The binder covers a mostly helical surface of a Bacteroidota sensor of ECF-type sigma factor, where a strip of leucine, isoleucine and phenylalanine side chains lies among arginines and lysines. The binder is a 65-residue, three-helix miniprotein that meets this surface mainly through its first two helices.

Target sequence: MKTLRIYTLFFALISLAFSAQAQGRRGGQRGEKIDAARTAFLTDKMKLTPEQAQKFWPLYNEFDAKRKELRQKGRPFKGQNLETLSDAQIKDQMTLMFDNRQKELNLDKEYADKFQKVISVRQLAAMYKGEREFTKALLQKLNESKVGPAED

Starting binder sequence: SEEELIELLLEVVEYITDYLSDDDEELKEIFRSLIQEILEEYPEGFSSEEKEFLKDVLKEFKSSQ

A model of the two together, with the target as the first chain:
Amino acid sequence: MKTLRIYTLFFALISLAFSAQAQGRRGGQRGEKIDAARTAFLTDKMKLTPEQAQKFWPLYNEFDAKRKELRQKGRPFKGQNLETLSDAQIKDQMTLMFDNRQKELNLDKEYADKFQKVISVRQLAAMYKGEREFTKALLQKLNESKVGPAED
Amino acid sequence: SEEELIELLLEVVEYITDYLSDDDEELKEIFRSLIQEILEEYPEGFSSEEKEFLKDVLKEFKSSQ
């Protein structure tokens, strides 16, 4: 029941993104709808009360923005062919990778403490598990979309 | 249409790169496999720049072995 409801919300939002294509080639509108679907998914999985949701989501959005920046800037060898890099350049990229992994861990710990001022530890665990489940659902939808129109 | 599907695939791929955990080897492999299949299914559907983006994502999400 819960899984079907969440897939229904996700599918509806992706279908709406297809309809918005008629307005132009592409916009940020699809990203906003994926974000909305994730918010609805996590609110349900965490069983947030309305009061908790009002306090949690601003904090989560702050966390998410910081995490996203660290992941985008700290990816090693982004856009680079290892064969064109010197040993020194490879060492620099490895150092950057380790530094950013550490910063991300520190961010997770900081916000785990902040979140627990607003939600229970059980709800926090549901948040972590739910984020992975949503990403997996998005991958499943991607696989279904590629199978459709041009199979053969 | 094929253009609509390709645009959606690129946006979803970009979204997932921001949220897929680097230590989640299972989802990383699923993601890589899907990107490879997409490139094989639509070889004429991507610009050179879009192909490079997808190849860069494949390199970024290799197994950590």
């Amino acid at each position: 029941m819960k899984t079907l409801r969440i897939y229904t919300l996700f599918f509806a939002l992706i279908s709406l993104a297809f309809s918005a294509q008629a307005q132009g080639r592409r916009g940020g509108q699809r990203g906003e709808k994926i974000d909305a679907a994730r918010t609805a998914f996590l609110t349900d999985k965490m069983k947030l009360t309305p009061e908790q949701a009002q306090k949690f989501w601003p904090l989560y959005n702050e966390f998410d923005a910081k995490r996203k920046e660290l992941r985008q800037k700290g990816r090693p060898f982004k856009g680079q062919n290892l064969e064109t890099l010197s040993d020194a350049q490879i060492k620099d990229q490895m150092t950057l990778m380790f530094d950013n992994r550490q910063k991300e861990l520190n961010l997770d710990k900081e916000y785990a403490d902040k979140f627990q001022k607003v939600i229970s530890v059980r709800q926090l665990a549901a948040m972590y598990k739910g984020e992975r489940e949503f990403t997996k659902a998005l991958l499943q939808k991607l696989n279904e979309s590629k199978v459709g129109p041009a199979e053969d | 249409s094929e253009e609509e599907l390709i645009e959606l695939l690129l946006e979803v791929v970009e979204y997932i790169t921001d949220y897929l955990s680097d230590d989640d080897e299972e989802l990383k492999e699923i993601f890589r496999s899907l990107i490879q299949e997409i490139l094989e299914e639509y070889p004429e559907g991507f610009s050179s720049e879009e192909k490079e983006f997808l190849k860069d994502v494949l390199k970024e999400f290799k197994s950590s072995q």

All structures and outcomes here are computational predictions, and none has been checked by experiment. Each design is compared with the template, the best sequence so far. Replaced residues belong to the binder, and the partners they touch belong to the target.

## Design 1

In p.Glu4Gln + p.Glu7Asp + p.Leu9Gln + p.Ile16Glu, the outgoing first-helix residues touch target Phe18, the Arg25 and Arg30 pair, Leu142 and Thr135, respectively. The result is a large predicted loss. The model cannot place the binder reliably, perhaps because two nonpolar contact residues become polar.

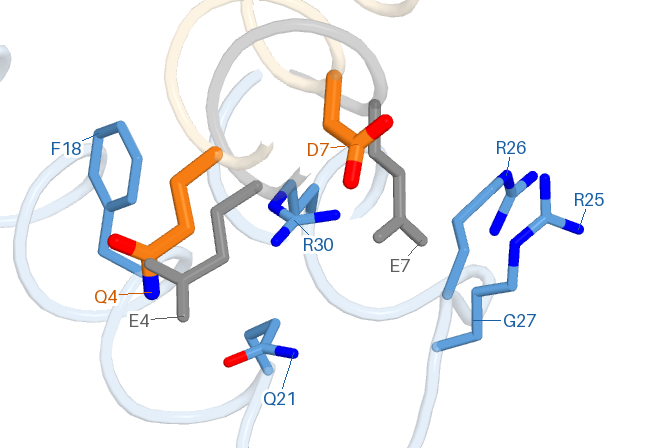
Replacements p.Glu7Asp + p.Glu4Gln are overlaid on the template's pose near target Phe18, Arg25 and Arg30, with old side chains gray, new ones orange and target residues blue. Only one of the repeated predictions is pictured each time, with dashes for its possible hydrogen bonds; the text goes by what most predictions agree on, which may be fewer bonds.

## Design 2

The pair p.Tyr15His + p.Lys59Glu replaces a tyrosine that lies against target Ile34, Phe134 and Leu138 and hydrogen-bonds to Arg38, plus a third-helix lysine without a steady partner. It is expected to help and becomes the template. His15 retains Ile34 and Leu138, while binder Leu20 gains a backbone hydrogen bond with Arg71. The smaller ring may fit more easily, or added negative charge may suit this basic surface.

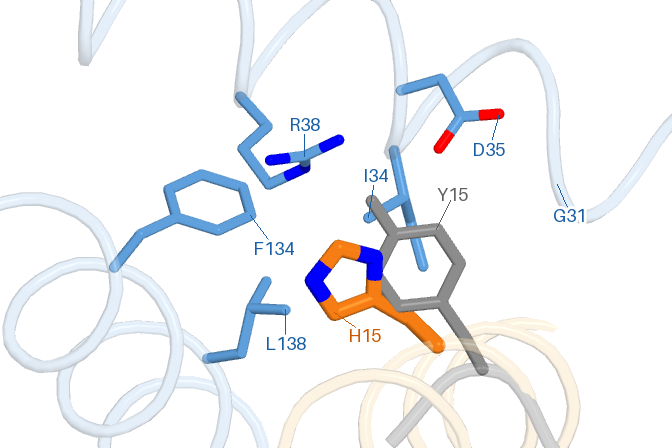
Replacement p.Tyr15His is shown with target Ile34, Arg38, Phe134 and Leu138.

## Design 3

Of the residues replaced by p.Glu14Gln + p.Tyr19Thr + p.Gly45Ala, only Tyr19, ending the first helix, has steady partners: target Arg38, Asp64, Arg67 and Lys68. A predicted loss follows. Thr19 makes just a backbone hydrogen bond with Arg71, suggesting that the ring's packing and the hydrogen bonds to Asp64 and Lys68 matter in this template.

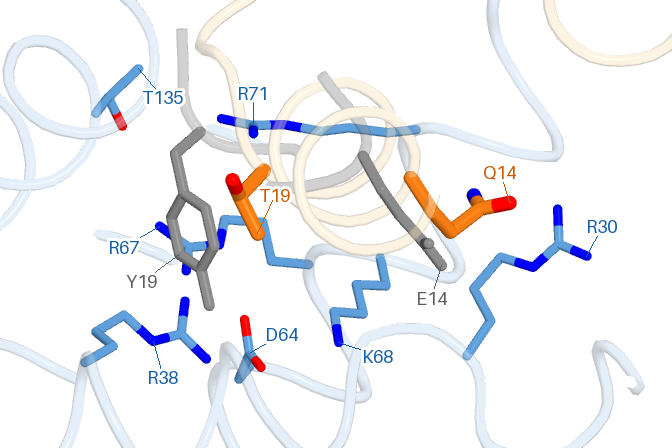
Replacements p.Tyr19Thr + p.Glu14Gln appear with target Arg30, Arg38, Asp64 and Lys68.

## Design 4

With p.Thr17Val + p.Tyr19His, the same tyrosine changes alongside a threonine that shares a backbone hydrogen bond with target Arg75. This is expected to hurt considerably. Val17 bonds through the backbone with Arg71 instead, and His19 keeps only Arg38, so the shorter ring may span this polar patch less well.

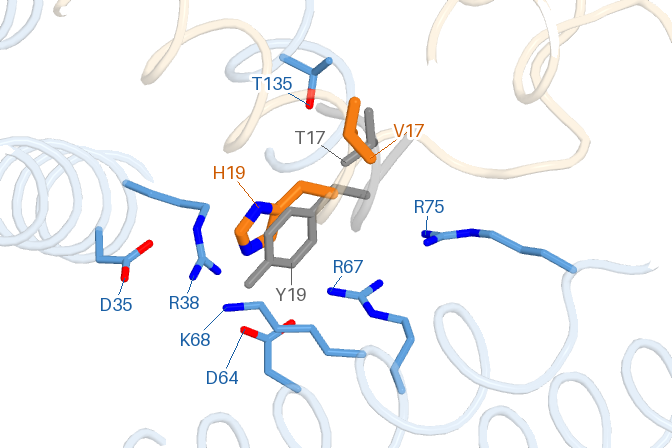
Target Arg38, Asp64, Lys68 and Arg75 surround p.Tyr19His + p.Thr17Val.

## Design 5

Before p.Leu8Phe + p.Thr17Val + p.Ser21Asp, first-helix Leu8 rests on target Leu142, Thr17 has its backbone bond with Arg75, and loop residue Ser21 grazes Arg71. The set brings a predicted gain and is carried forward. Phe8 reaches Ile14, Phe18 and Lys141 as well as Leu142, Asp21 forms a salt bridge with Arg71, and Val17 has no steady partner. Fuller nonpolar packing and the new charge pair are both plausible causes.

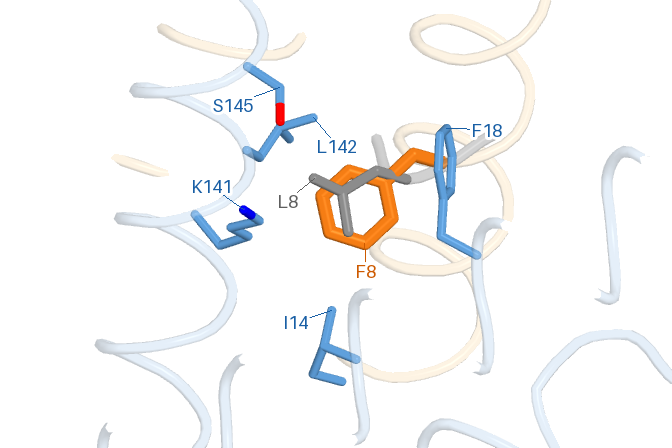
Replacement p.Leu8Phe sits among target Ile14, Phe18, Lys141 and Leu142.

## Design 6

The replacements p.Glu11Asp + p.Glu60Ala alter a first-helix contact with target Arg30 and a third-helix salt bridge with Arg75. The prediction is essentially unchanged, and the template stays. Asp11 pairs its charge with Arg30 while Ala60 hardly reaches Arg75, so one salt bridge may offset the other.

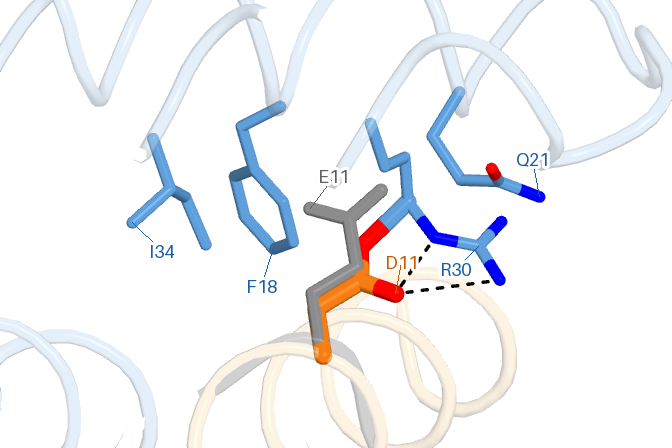
Replacement p.Glu11Asp is drawn beside target Phe18, Arg30 and Ile34.

## Design 7

In p.Glu14Gln + p.His15Tyr + p.Tyr19Thr, the outgoing Glu14 now pairs with target Arg30, His15 touches Ile34, Asp35, Phe134 and Leu138, and Tyr19 hydrogen-bonds to Arg38, Asp64 and Lys68. The combination is expected to hurt. The binder shifts, and although Tyr15 bonds to Arg38, Gln14 has no steady partner and Thr19 keeps only a backbone bond with Arg71. The lost polar contacts may be responsible, along with binder Phe8 leaving Leu142.

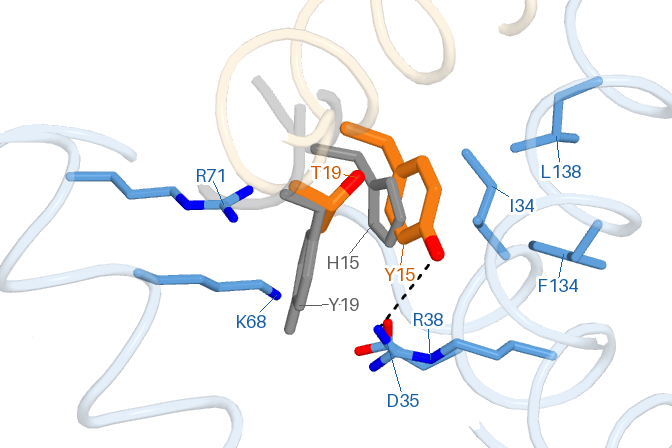
Replacements p.His15Tyr + p.Tyr19Thr appear with target Ile34, Asp35, Arg38 and Lys68.

## Design 8

Here p.Glu14Gln + p.Tyr19Thr replaces the same partners of target Arg30 and the Asp64 patch, leaving binder His15 in place. The predicted loss is large. The Arg30 salt bridge disappears, Thr19 touches only Arg67 and Arg71, and binder Phe8 again leaves Leu142. Comparison with design 7 suggests that Tyr15 cushions this pair, perhaps by supplying a hydrogen bond to Arg38.

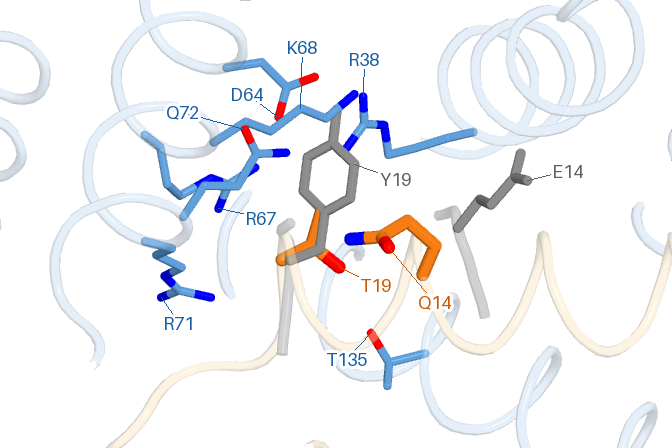
Target Arg38, Asp64, Arg67 and Arg71 are shown with p.Tyr19Thr + p.Glu14Gln.

## Design 9

The set p.His15Tyr + p.Tyr19His + p.Asp22Pro + p.Glu41Lys exchanges the rings facing target Ile34 and Asp64, and replaces a loop aspartate paired with Arg101 and an unpartnered second-helix glutamate. It is expected to make little difference and is not retained. Tyr15 covers the nonpolar patch, His19 hydrogen-bonds to Arg38 and Asp64, and Lys41 bonds to the Lys146 backbone. These contacts may balance the loop's lost salt bridges with Arg101 and Arg71.

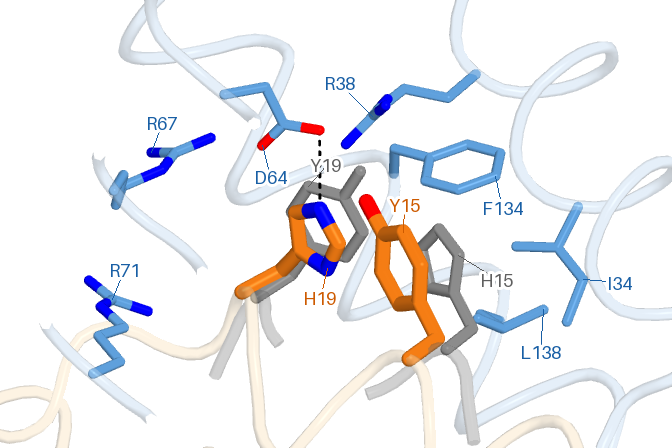
Replacements p.Tyr19His + p.His15Tyr lie near target Ile34, Arg38, Asp64 and Phe134.

## Design 10

The residues replaced in p.Asp22Gly + p.Leu27Gln + p.Glu37Asp + p.Phe61Tyr are widely spread. Asp22 and Glu37 pair with target Arg101 and Lys146, second-helix Leu27 lies against Arg132, Thr135 and Lys136, and Phe61 brushes Arg75. A large loss is predicted. No dependable arrangement emerges, and a polar residue at packing position 27 is only one possible cause.

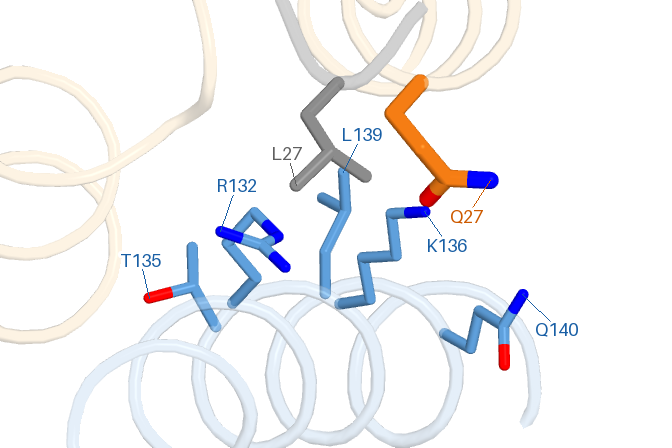
Replacement p.Leu27Gln is shown with target Arg132, Thr135 and Lys136.

## Design 11

In p.Glu14Gln + p.Tyr19Thr + p.Phe31Leu + p.Glu41Ala, the partners of target Arg30 and the Asp64 patch change together with second-helix Phe31, which rests on Leu139, and unpartnered Glu41. This is expected to help and becomes the template. Gln14 lies against Arg30, Thr19 against Arg67 and Leu31 against Leu139, while Ala41 has no steady partner. Because the first two replacements alone hurt in design 8, the reversal points to p.Phe31Leu, p.Glu41Ala or both. Their contacts do not explain it, though a smaller residue 31 might let the helices settle differently.

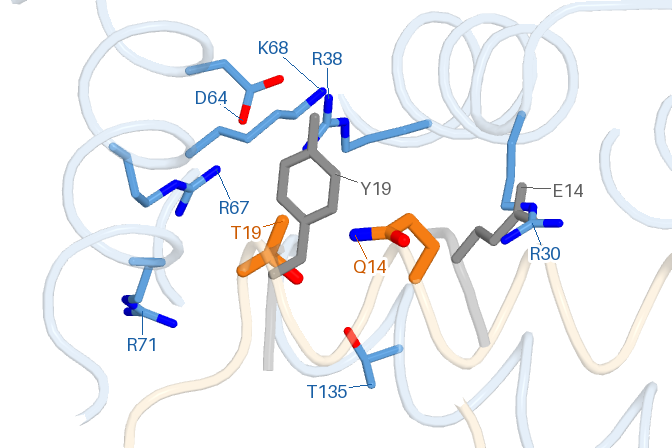
Replacements p.Tyr19Thr + p.Glu14Gln are drawn with target Arg30, Asp64 and Arg67.

## Design 12

With p.Leu5Phe + p.Glu26Val + p.Glu50Met, each helix changes once. Leu5 touches target Ser145 and Lys146, and the glutamates form salt bridges with Arg132 and Arg25, respectively. The design is expected to hurt substantially. Its placement is uncertain, possibly because two charge pairs vanish or the larger ring crowds the target helix.

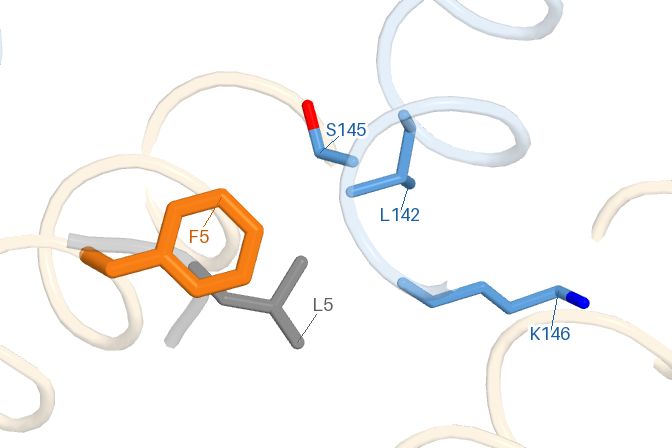
Replacement p.Leu5Phe is overlaid on the template's pose beside target Leu142, Ser145 and Lys146.

## Design 13

The pair p.Glu3Asp + p.Ile16Glu shortens an acid paired with target Arg25 and replaces an isoleucine seated on Thr135 and Leu139. It gives a large predicted loss. Asp3 scarcely reaches Arg25, and Glu16 hydrogen-bonds to Thr135 but leaves Leu139. Partly burying a charge is probably costly, consistent with design 1, although neither design isolates this replacement.

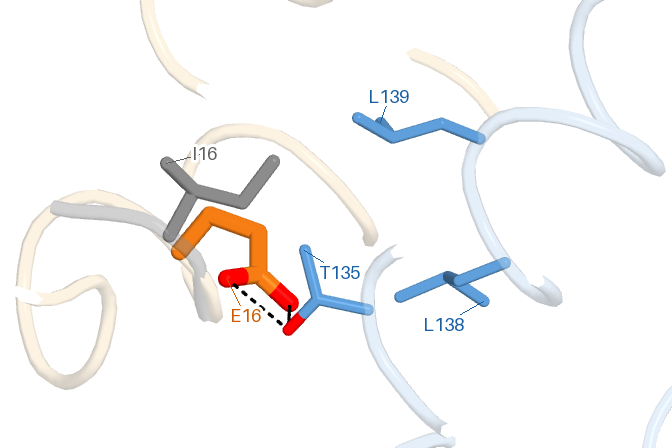
Replacement p.Ile16Glu appears with target Thr135, Leu138 and Leu139.

## Design 14

Before p.Asp18Glu + p.Phe46Leu, first-helix Asp18 leans on target Lys68 and loop residue Phe46 has no steady target contact. The outcome is a predicted loss. Glu18 adds a salt bridge with Lys68, but binder Glu7 and Ile38 lose Phe18 and Lys146, respectively. The cause is unclear, though Phe46 may support the binder's own fold.

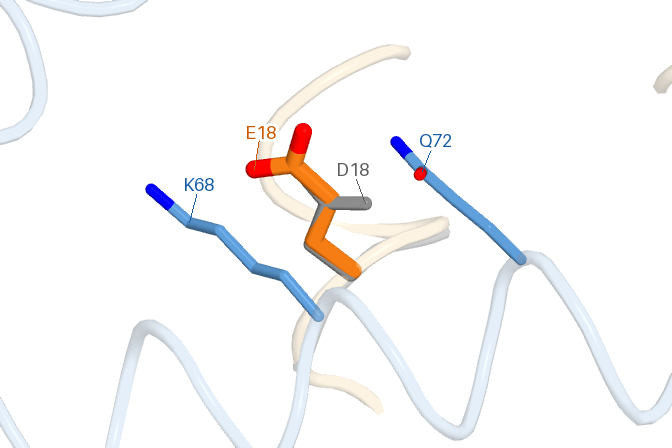
Target Lys68 and Gln72 are shown beside p.Asp18Glu.

## Design 15

In p.Glu3Asp + p.Glu7Leu + p.Thr19Ala + p.Leu34Tyr, the outgoing glutamates pair with target Arg25 and Lys33, Thr19 touches Arg67, and second-helix Leu34 meets Leu142, Asn143 and Lys146. Together these are expected to hurt greatly. The model finds no reliable complex, which could reflect crowding by Tyr34 or weakened charge pairing.

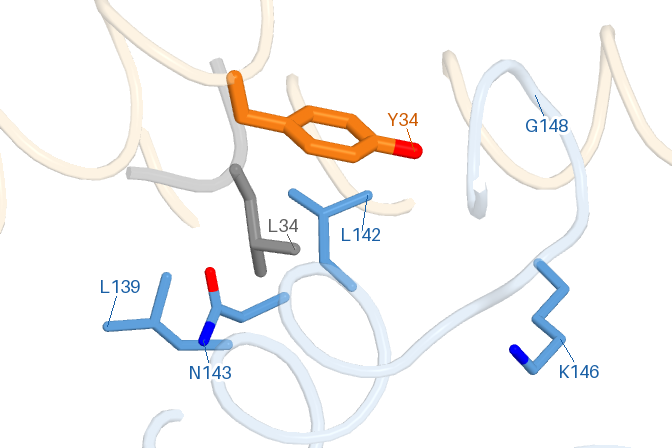
Replacement p.Leu34Tyr is drawn with target Leu139, Leu142, Asn143 and Lys146.

## Design 16

The set p.Glu4Ser + p.Glu7Phe + p.Glu60Asp replaces Glu4 on target Phe18, Glu7 among Phe18, Arg25 and Lys33, and Glu60 paired with Arg75. The predicted effect is neutral, so the template stands. Ser4 leaves Phe18, Phe7 lies against Phe18, Ala22 and Arg25, and Asp60 keeps its salt bridge. Aromatic packing may compensate for the lost Lys33 charge pair.

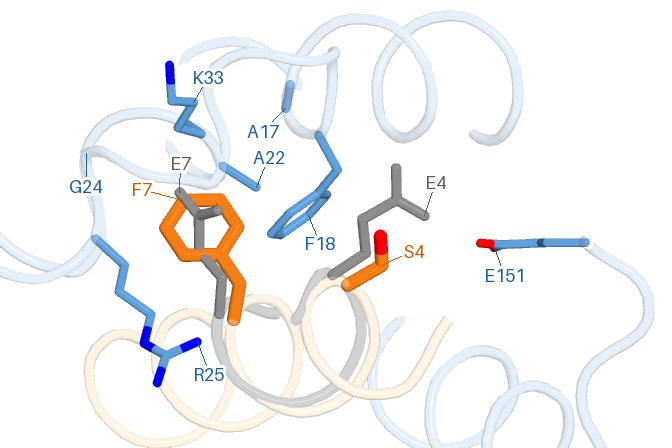
Replacements p.Glu7Phe + p.Glu4Ser appear with target Phe18, Ala22, Arg25 and Lys33.

## Design 17

With p.Thr19Asp + p.Leu31Phe + p.Ile38Tyr, the outgoing residues touch target Arg67, Leu139, and the Leu142 and Lys146 pair, respectively. A large predicted loss results. Asp19 forms salt bridges with Arg38 and Lys68 but approaches the like-charged Asp64, while Phe31 and Tyr38 keep their predecessors' partners. Charge repulsion or extra bulk on the second helix may outweigh the added bonds.

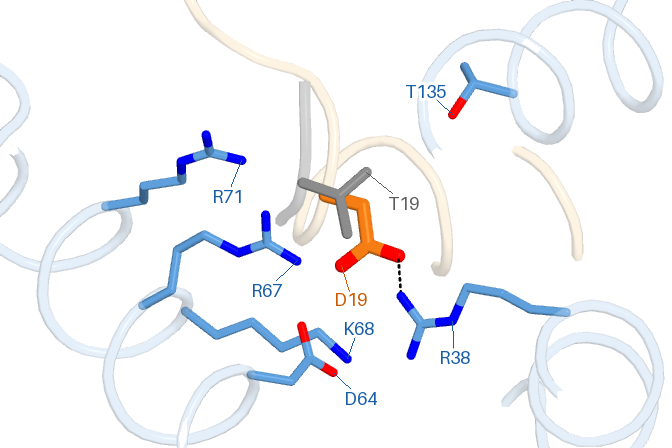
Replacement p.Thr19Asp sits among target Arg38, Asp64, Arg67 and Lys68.

## What the predictions favor

Design 11 is the best overall and represents a large predicted gain over the start. It accumulates p.Leu8Phe + p.Glu14Gln + p.Tyr15His + p.Thr17Val + p.Tyr19Thr + p.Ser21Asp + p.Phe31Leu + p.Glu41Ala + p.Lys59Glu.

Final binder sequence: SEEELIEFLLEVVQHIVDTLDDDDEELKEILRSLIQEILEAYPEGFSSEEKEFLKDVLEEFKSSQ

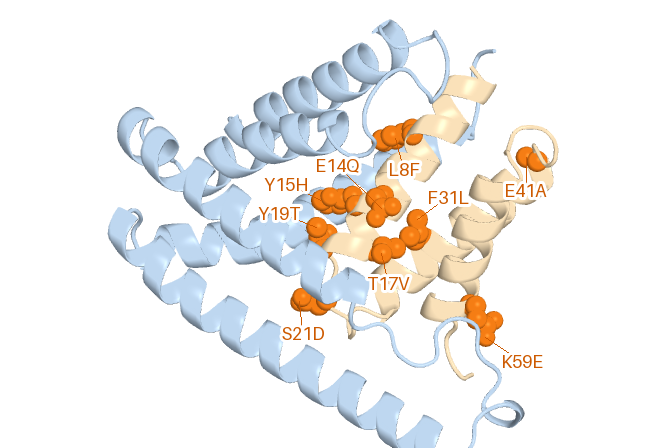
The whole final complex shows the target in pale blue and the binder in pale orange, with side chains that differ from the start as orange spheres.

The predictions favor a nonpolar binder face along the target helix from Thr135 to Lys146, built from Leu5, Leu9, Val12, Ile16, Leu27, Leu31, Leu34 and Ile38. Phenylalanine at binder position 8 extends this face to target Ile14 and Phe18, and histidine or tyrosine at 15 covers target Ile34 and Leu138. Around the rim, acids at binder positions 3, 24, 26, 37, 50 and 60 meet target Arg25, Arg75, Arg132 and Lys146. Binder position 19 depends on context, with threonine favored over tyrosine only in the design that also carries Leu31 and Ala41.

Because the replacements come in groups, the cautions are inferences. The predictions disfavor polar or charged side chains at binder positions 9, 16 and 27, aromatic bulk at 5, 34 and 38, an acid beside target Asp64, and the removal of several rim salt bridges at once.